Side-chain swaps in a minibinder against ADP-ribosylation/crystallin J1

The target is bacterial ADP-ribosylation/crystallin J1.

Target sequence: MRLYRPIGYRELELIANSQFLAFPPRLPSQPIFYPVLNLDYAIQIAKDWNTTDPNSGYAGFVTQFDVDDTYVFQFEVQIVGSSQVHKELWIPAEDLVEFNQHILGEIKIVAAYYGDGFVGKTDTNTNLPIAIDRSIESIESGM

Starting binder sequence: MELSEEEKEERFQRYYLALIERAFMWAVLEGKVPRDSELFKKLLEWMSKRAEKYRGKIPAKEVMKDVEEFLKSQ

The two are predicted to dock like this:
């Protein structure tokens, strides 16, 4: 199943530290992990919610990833809001470690949005924060 | 194994709060209300008075409907 997740700046850093293989553990106040089924839904949250959110660092990024169908079908699809194009899964925080083990391949960043409060520099080629690009360059230069 | 009454209450409060927050995010994204911390605080107070209605079972659609009803009255 192809899924998306809108994330803030700190979550992007933690995903990059995992080599784009895993989402970070939830905080105790965050009992639900919310992957979404619709790309436009993830874009709406990243663009309109995360960019005005101090907890997101005033930036929103859209992740795209695939999960093993046999595993993911145990979670009921939730339709939220007033539109049938707003589908999500409600993954208990306790299940996130196992959920990460069923991700197929890498977590990809497919969109990035920046609000007025964002404090950082972006790479004009990738449209990602420079700190993320420096992690990639460091691996190459370690030769 | 069986959860203690304290563990059941903690799980209910965490889950109930998460649904309220999700519904508020939706109301903001739909342009129905501003993203306002005082409005959210009022929503939490109103929903806390309704918490007994949901003990033992949390039907997500009904929680989201109650949030929508409160926000319309603001």
């Amino acid at each position: 199943m192809r899924l998306y997740r809108p994330i803030g700046y700190r979550e992007l850093e933690l995903i990059a530290n995992s080599q784009f293989l895993a989402f970070p553990p939830r905080l105790p106040s965050q009992p639900i992990f919310y992957p979404v089924l619709n790309l436009d839904y993830a874009i709406q949250i990243a663009k309109d919610w995360n960019t005005t959110d101090p907890n997101s660092g005033y930036a929103g990024f859209v992740t795209q990833f695939d999960v093993d169908d046999t595993y993911v079908f145990q979670f009921e699809v939730q339709i939220v809001g007033s539109s049938q194009v707003h589908k999500e899964l409600w993954i208990p925080a306790e299940d996130l470690v196992e959920f990460n083990q069923h991700i197929l391949g890498e977590i990809k960043i497919v969109a990035a949005y920046y609000g007025d409060g964002f404090v950082g520099k972006t790479d004009t080629n990738t449209n990602l924060p420079i700190a993320i690009d420096r992690s990639i360059e460091s691996i190459e230069s370690g030769m | 194994m069986e959860l203690s009454e304290e563990e059941k209450e903690e799980r209910f409060q965490r889950y109930y709060l998460a649904l309220i927050e999700r519904a508020f995010m939706w109301a903001v994204l739909e342009g129905k209300v501003p993203r306002d911390s005082e409005l959210f605080k009022k929503l939490l107070e109103w929903m806390s008075k309704r918490a007994e209605k949901y003990r033992g079972k949390i039907p997500a659609k009904e929680v989201m409907k109650d949030v929508e009803e409160f926000l319309k009255s603001q």

All structures here are computer models, and every effect on binding is predicted from them rather than measured.

1. The swap p.Trp26Tyr, in the binder's first helix, is predicted to be beneficial. Tyrosine keeps the packing against target Val80, Gly81 and His86 but gives up tryptophan's contacts with target Tyr41, including a hydrogen bond. Elsewhere, binder Leu29 reaches target Gln44, while binder Met64 leaves target Trp90. A smaller ring may let the helix settle more comfortably. This variant becomes the running best.

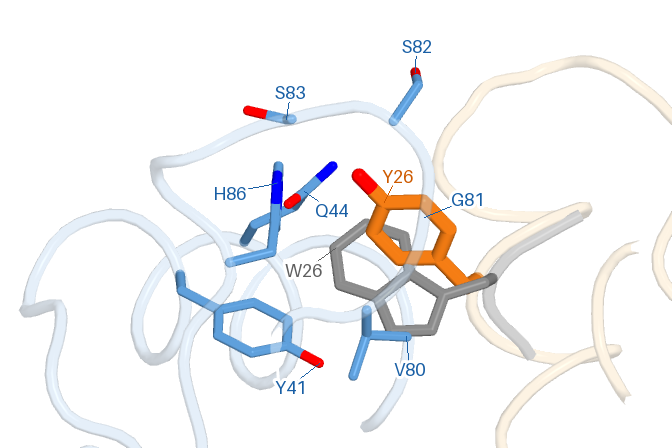
The p.Trp26Tyr site, with the old side chain in gray, the new one in orange and target residues, including Tyr41, Val80, Gly81 and His86, in blue. Dashes in these pictures mark polar contacts in a single prediction; only those that persist from model to model count as bonds in the text.

2. On the same helix, p.Leu19Ala is predicted to be helpful and is carried forward. Both side chains rest against target Trp90, and with alanine in place binder Glu30 gains a hydrogen bond to target Gln44. A methyl group seems sufficient beside the bulky indole, where leucine may crowd the fit.

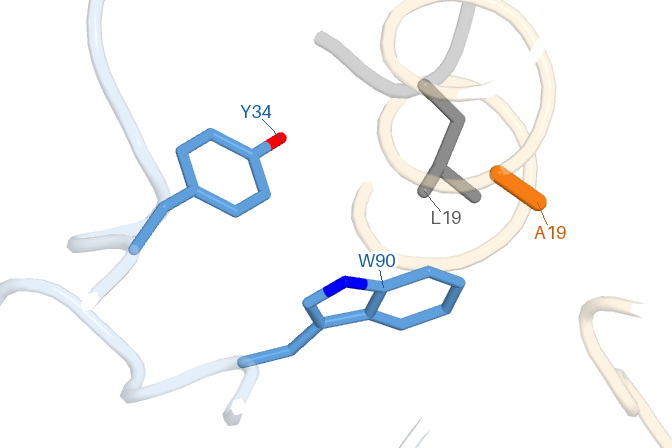
The p.Leu19Ala site with target Tyr34 and Trp90.

3. In the loop after the first helix, p.Arg35Ala is predicted to be harmful. Arginine lies against target Trp49 and Asp53, hydrogen-bonds to Thr52 and the Trp49 backbone, and forms a salt bridge with Asp53. Alanine holds none of these. New contacts from binder Arg11 and Ala18 apparently fail to compensate, so the running best keeps Arg35.

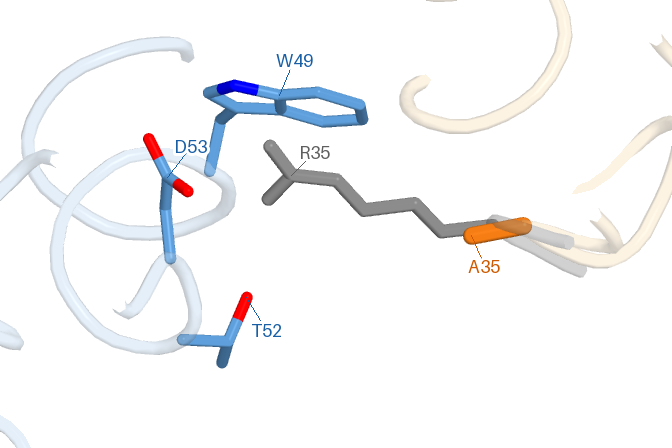
The p.Arg35Ala site with target Trp49, Thr52 and Asp53.

4. At the same position, p.Arg35Thr is predicted to be deleterious. Threonine only grazes target Trp49 and replaces none of arginine's bonds to that residue, Thr52 or Asp53. Its hydroxyl can form hydrogen bonds, but the side chain is probably too short to deliver it to these partners. Arg35 stays.

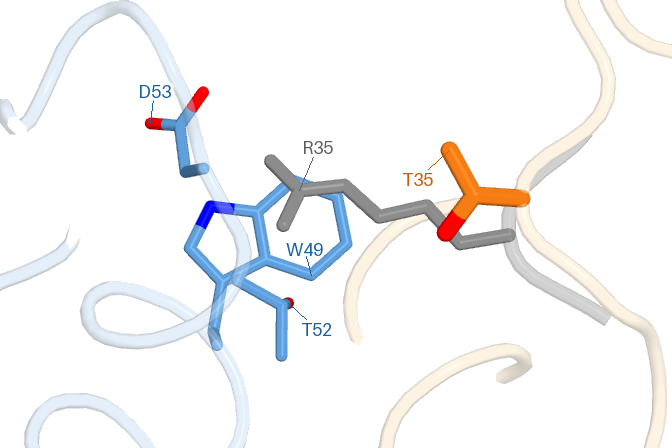
Target Trp49, Thr52 and Asp53 around p.Arg35Thr.

5. The variant p.Tyr15Arg, in the first helix, is predicted to be advantageous and becomes the running best. Tyrosine sits against target Ile32 and Pro92, whereas arginine contacts Pro31 and Pro92 and pairs with Glu94. Binder Arg11 also takes over from Arg14 in bridging to that glutamate, and binder Ala18 gains contact with target Pro31 and a backbone hydrogen bond to Tyr34. The benefit may reflect both charge pairing and this wider adjustment.

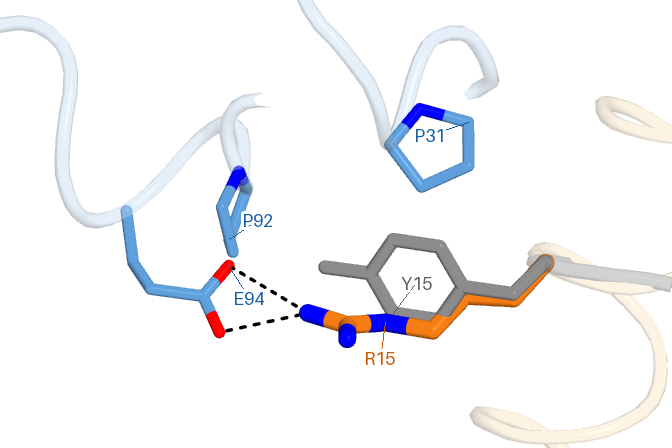
The p.Tyr15Arg site with target Pro31, Pro92 and Glu94, the old binder superimposed on the new pose.

6. Near the end of the first helix, p.Leu29Asn is predicted to be severely damaging. Leucine nestles among Gln44, Ile45, Asp48 and Trp49 on a target helix, and asparagine retains only Trp49. Binder Tyr26 also trades its contacts with target Gly81 and His86 for Tyr41. A polar amide is probably a poor filler for this site, since it must shed water without gaining a hydrogen bond. Leu29 is retained.

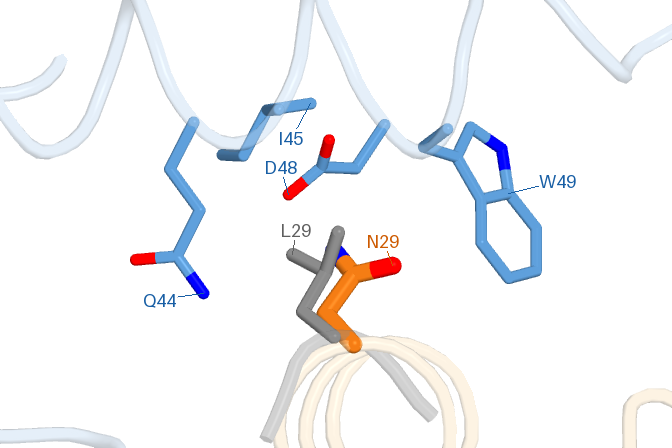
The p.Leu29Asn site with target Gln44, Ile45, Asp48 and Trp49.

7. The first-helix swap p.Ala23Leu is predicted to be beneficial. Alanine has no lasting contact with the target, but leucine extends to its Val80 and Trp90. Binder Met64 also picks up target Gly81. Covering more nonpolar surface plausibly outweighs the loss of a hydrogen bond between binder Tyr26 and target His86. Leu23 joins the running best.

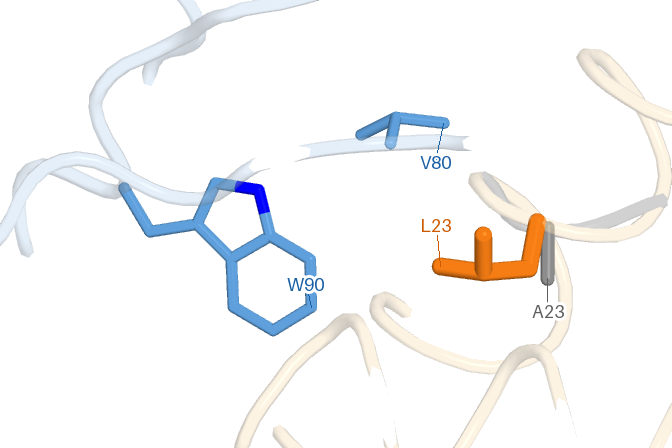
Target Val80 and Trp90 beside p.Ala23Leu.

8. One residue earlier, p.Arg22Ile is predicted to be strongly deleterious and is set aside. Isoleucine preserves contact with target Tyr34 and adds Trp90, but cannot replace arginine's salt bridge to Glu88. Among other shifts, binder Ala18 loses its backbone bond to target Tyr34, and binder Met64 leaves target Val80 and Gly81. A likely cost is leaving the target's carboxylate without its polar partner.

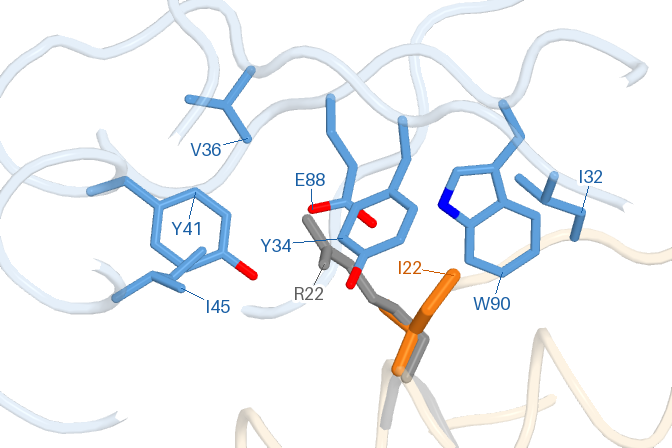
The p.Arg22Ile site with target residues including Tyr34, Glu88 and Trp90.

9. Back in the loop, p.Arg35Lys is predicted to be neutral. Lysine still lies along target Trp49 and hydrogen-bonds to Thr52, including its backbone, although the salt bridge to Asp53 is gone. Taken with alanine and threonine, this suggests that a long, positively charged side chain reaching Trp49 and Thr52 matters more than that particular bridge. The running best is unchanged.

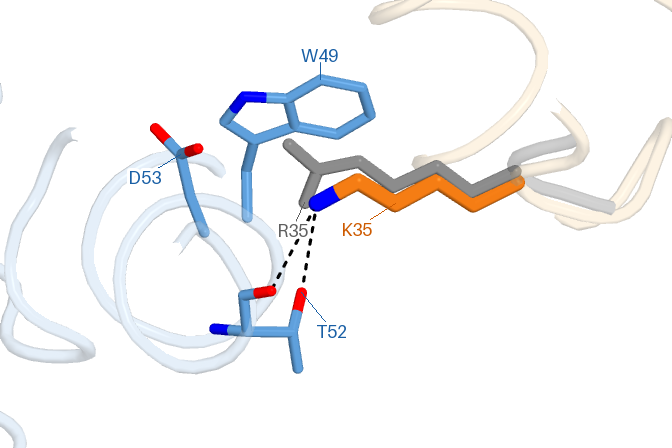
The p.Arg35Lys site with target Trp49, Thr52 and Asp53.

10. The variant p.Tyr26Phe, in the first helix, is predicted to be tolerated, with no clear gain. Phenylalanine covers target Val80, Gly81 and His86 as tyrosine does, and also touches Tyr41. The hydroxyl therefore appears dispensable, with a single aromatic ring doing the useful work. Tyr26 remains.

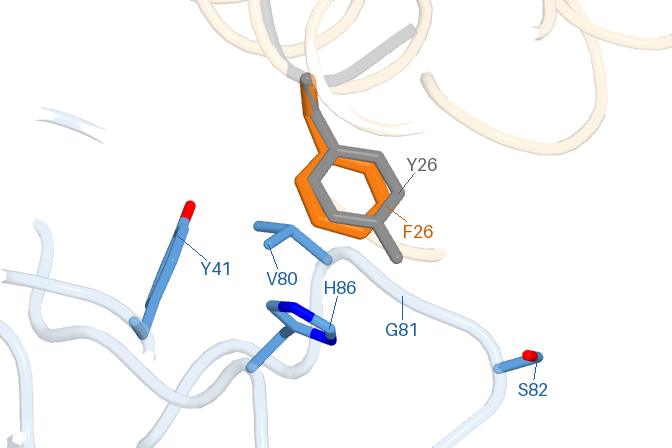
The p.Tyr26Phe site with target Tyr41, Val80, Gly81, Ser82 and His86.

11. In the loop before the third helix, p.Lys57Arg is predicted to be harmless. Either residue forms a salt bridge with target Glu76, and no other contacts change. The glutamate seems to accept either form of positive charge. With nothing to separate them, the running best keeps lysine.

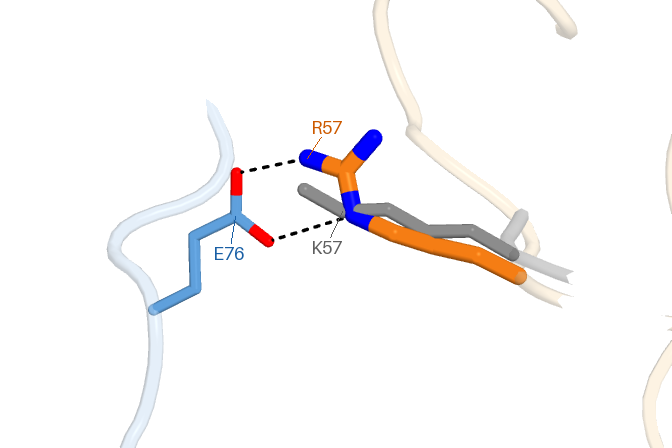
Target Glu76 beside p.Lys57Arg.

12. The first-helix swap p.Arg15Phe is predicted to be damaging. Phenylalanine touches only target Ile32, giving up arginine's packing with Pro31 and Pro92 and its salt bridge to Glu94. Both aromatic residues tried here trail arginine, which suggests that a flexible, charged side chain suits this patch better than a ring. Arg15 stays.

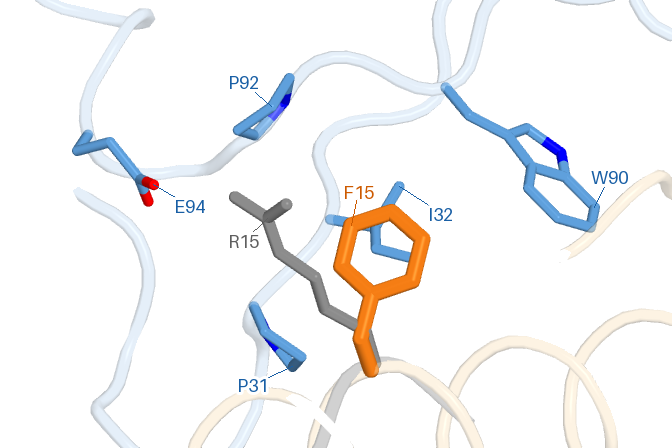
The p.Arg15Phe site with target Pro31, Ile32, Trp90, Pro92 and Glu94.

13. In the loop after the first helix, p.Val33Ala is predicted to be helpful. Neither residue makes a persistent contact with the target, and the only change at the interface is that binder Met64 leaves target Val80. The contacts do not explain the gain. Ala33 is carried into the running best.

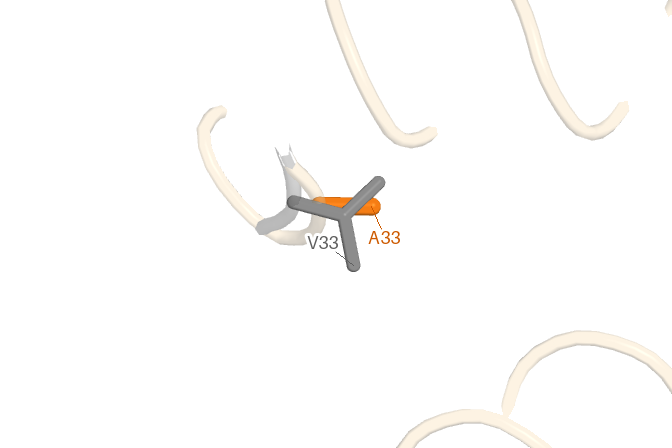
The p.Val33Ala site, with no target residue near enough to be drawn.

14. At the end of the first helix, p.Glu30Leu is predicted to be harmful. Glutamate hydrogen-bonds to target Gln44, while leucine finds no steady partner. Losing that bond probably costs more than a new contact between binder Tyr26 and target Tyr41 returns. Glu30 is retained.

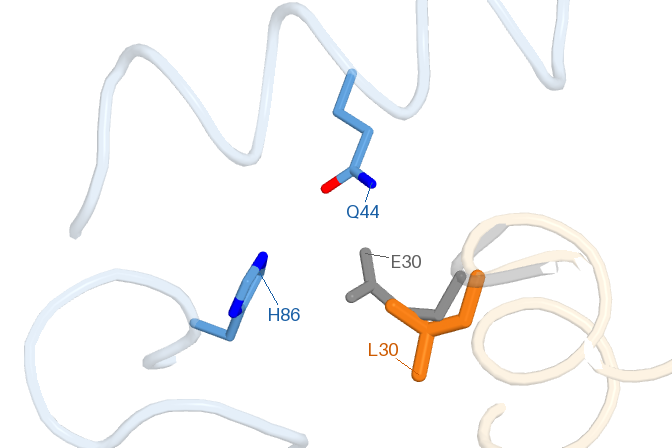
The p.Glu30Leu site with target Gln44 and His86.

15. The swap p.Arg11Lys, early in the first helix, is predicted to be neutral. Lysine reproduces arginine's salt bridge to target Glu94, so charge appears to count for more here than the shape of the charged group. The running best keeps Arg11.

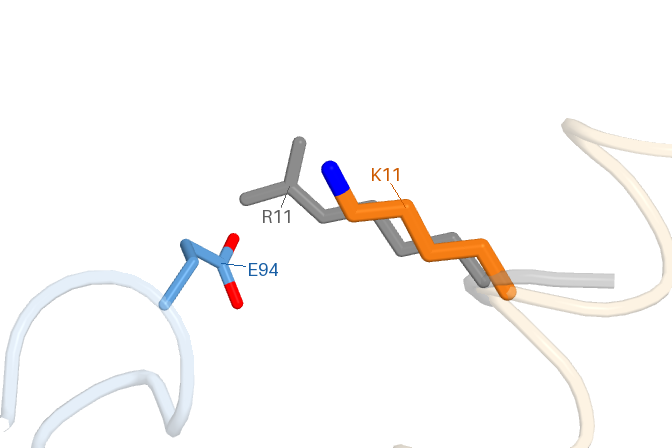
Target Glu94 beside p.Arg11Lys.

16. Just before the third helix, the loop swap p.Ile58Leu is predicted to be tolerated, leaving the running best as it is. Isoleucine merely brushes target Trp90, whereas leucine packs against it. Binder Tyr26 gains target Tyr41, but binder Arg15 loses target Pro92 and its salt bridge to Glu94. These gains and losses may cancel.

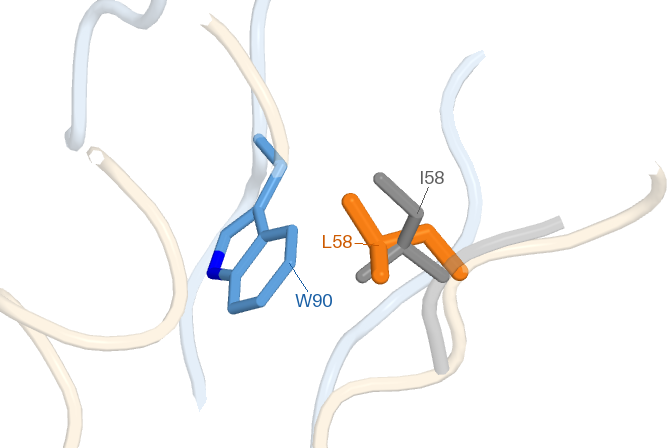
The p.Ile58Leu site with target Trp90.

17. The first-helix variant p.Arg22His is predicted to be harmless, though no better. Histidine stays against target Tyr34 and replaces the salt bridge to Glu88 with packing and a hydrogen bond. The contrast with isoleucine suggests that Glu88 needs a polar partner, but not necessarily a full positive charge. Arg22 remains.

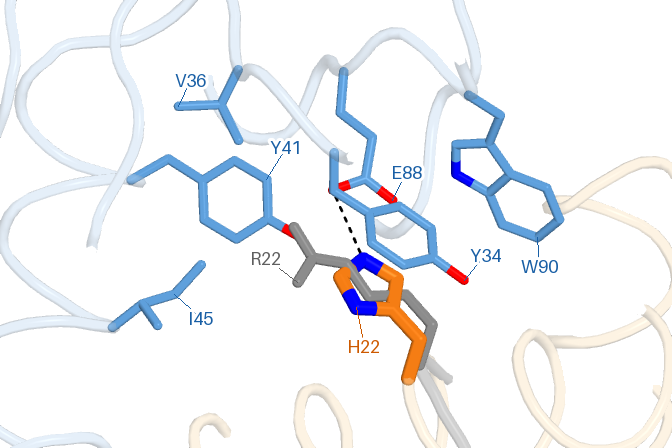
The p.Arg22His site with target residues including Tyr34, Glu88 and Trp90.

18. In the third helix, p.Ala60Leu is predicted to be highly deleterious. Alanine fits against target Gln78 and Trp90, with a backbone hydrogen bond to Gln78, and leucine keeps only Trp90. Contacts shift along the binder's first helix too, where Arg11 loses target Glu94 and Arg15 loses target Pro31 and Pro92. The larger side chain probably prevents a close approach and disturbs the binder's seating. Ala60 is kept.

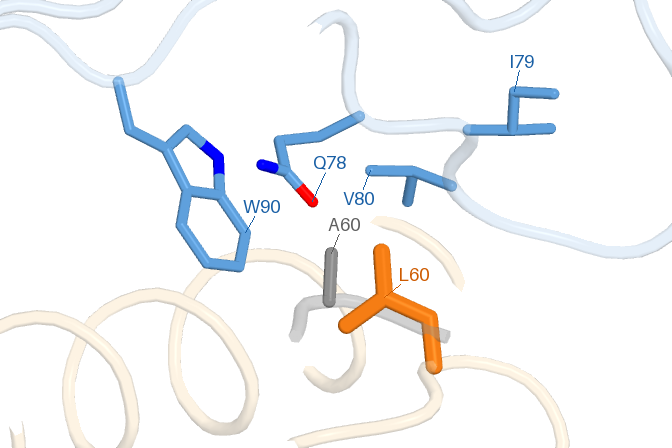
The p.Ala60Leu site with target Gln78, Ile79, Val80 and Trp90.

The best design overall is variant 13, which combines p.Tyr15Arg, p.Leu19Ala, p.Ala23Leu, p.Trp26Tyr and p.Val33Ala. Together these swaps are predicted to be strongly beneficial relative to the start, and the interface is modelled with confidence.

Final binder sequence: MELSEEEKEERFQRRYLAAIERLFMYAVLEGKAPRDSELFKKLLEWMSKRAEKYRGKIPAKEVMKDVEEFLKSQ

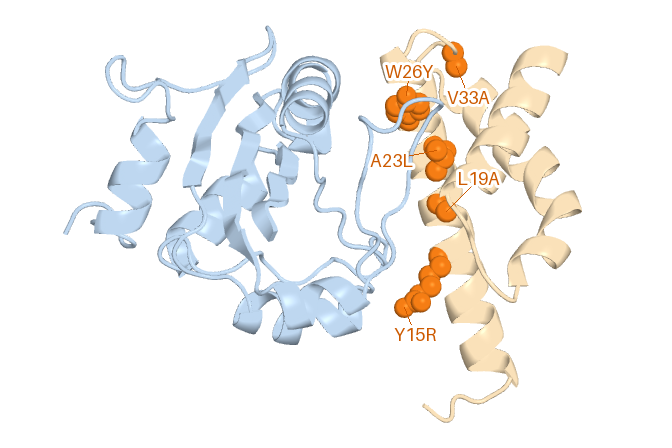
The whole final complex, with the target in pale blue, the binder in pale orange and side chains that differ from the start as orange spheres.

Against this target, the predictions favor a binder whose first helix supplies most of the interface, with nonpolar side chains sized to each site. Binder Leu29, joined by Met25 and Val28, covers the target helix around Trp49. Leucine at position 23 reaches target Val80 and Trp90, and a single aromatic ring at 26 suits target Val80, Gly81 and His86. Alanine is preferred to leucine at 19 and especially at 60, both beside target Trp90, and to valine at 33 for reasons the contacts do not reveal.

Around this core, the predictions favor polar partners: arginine or lysine at 11 and arginine at 15 for target Glu94, arginine or histidine at 22 for target Glu88, and glutamate at 30 for target Gln44. In the binder's loops, arginine and lysine serve about equally at 35, against target Trp49 and Thr52, and at 57, opposite target Glu76. The changes most strongly disfavored are a small polar residue at 29, a purely nonpolar one at 22 and added bulk at 60. Short side chains at 35, aromatic rings at 15, tryptophan at 26 and leucine at 30 are also predicted to weaken binding.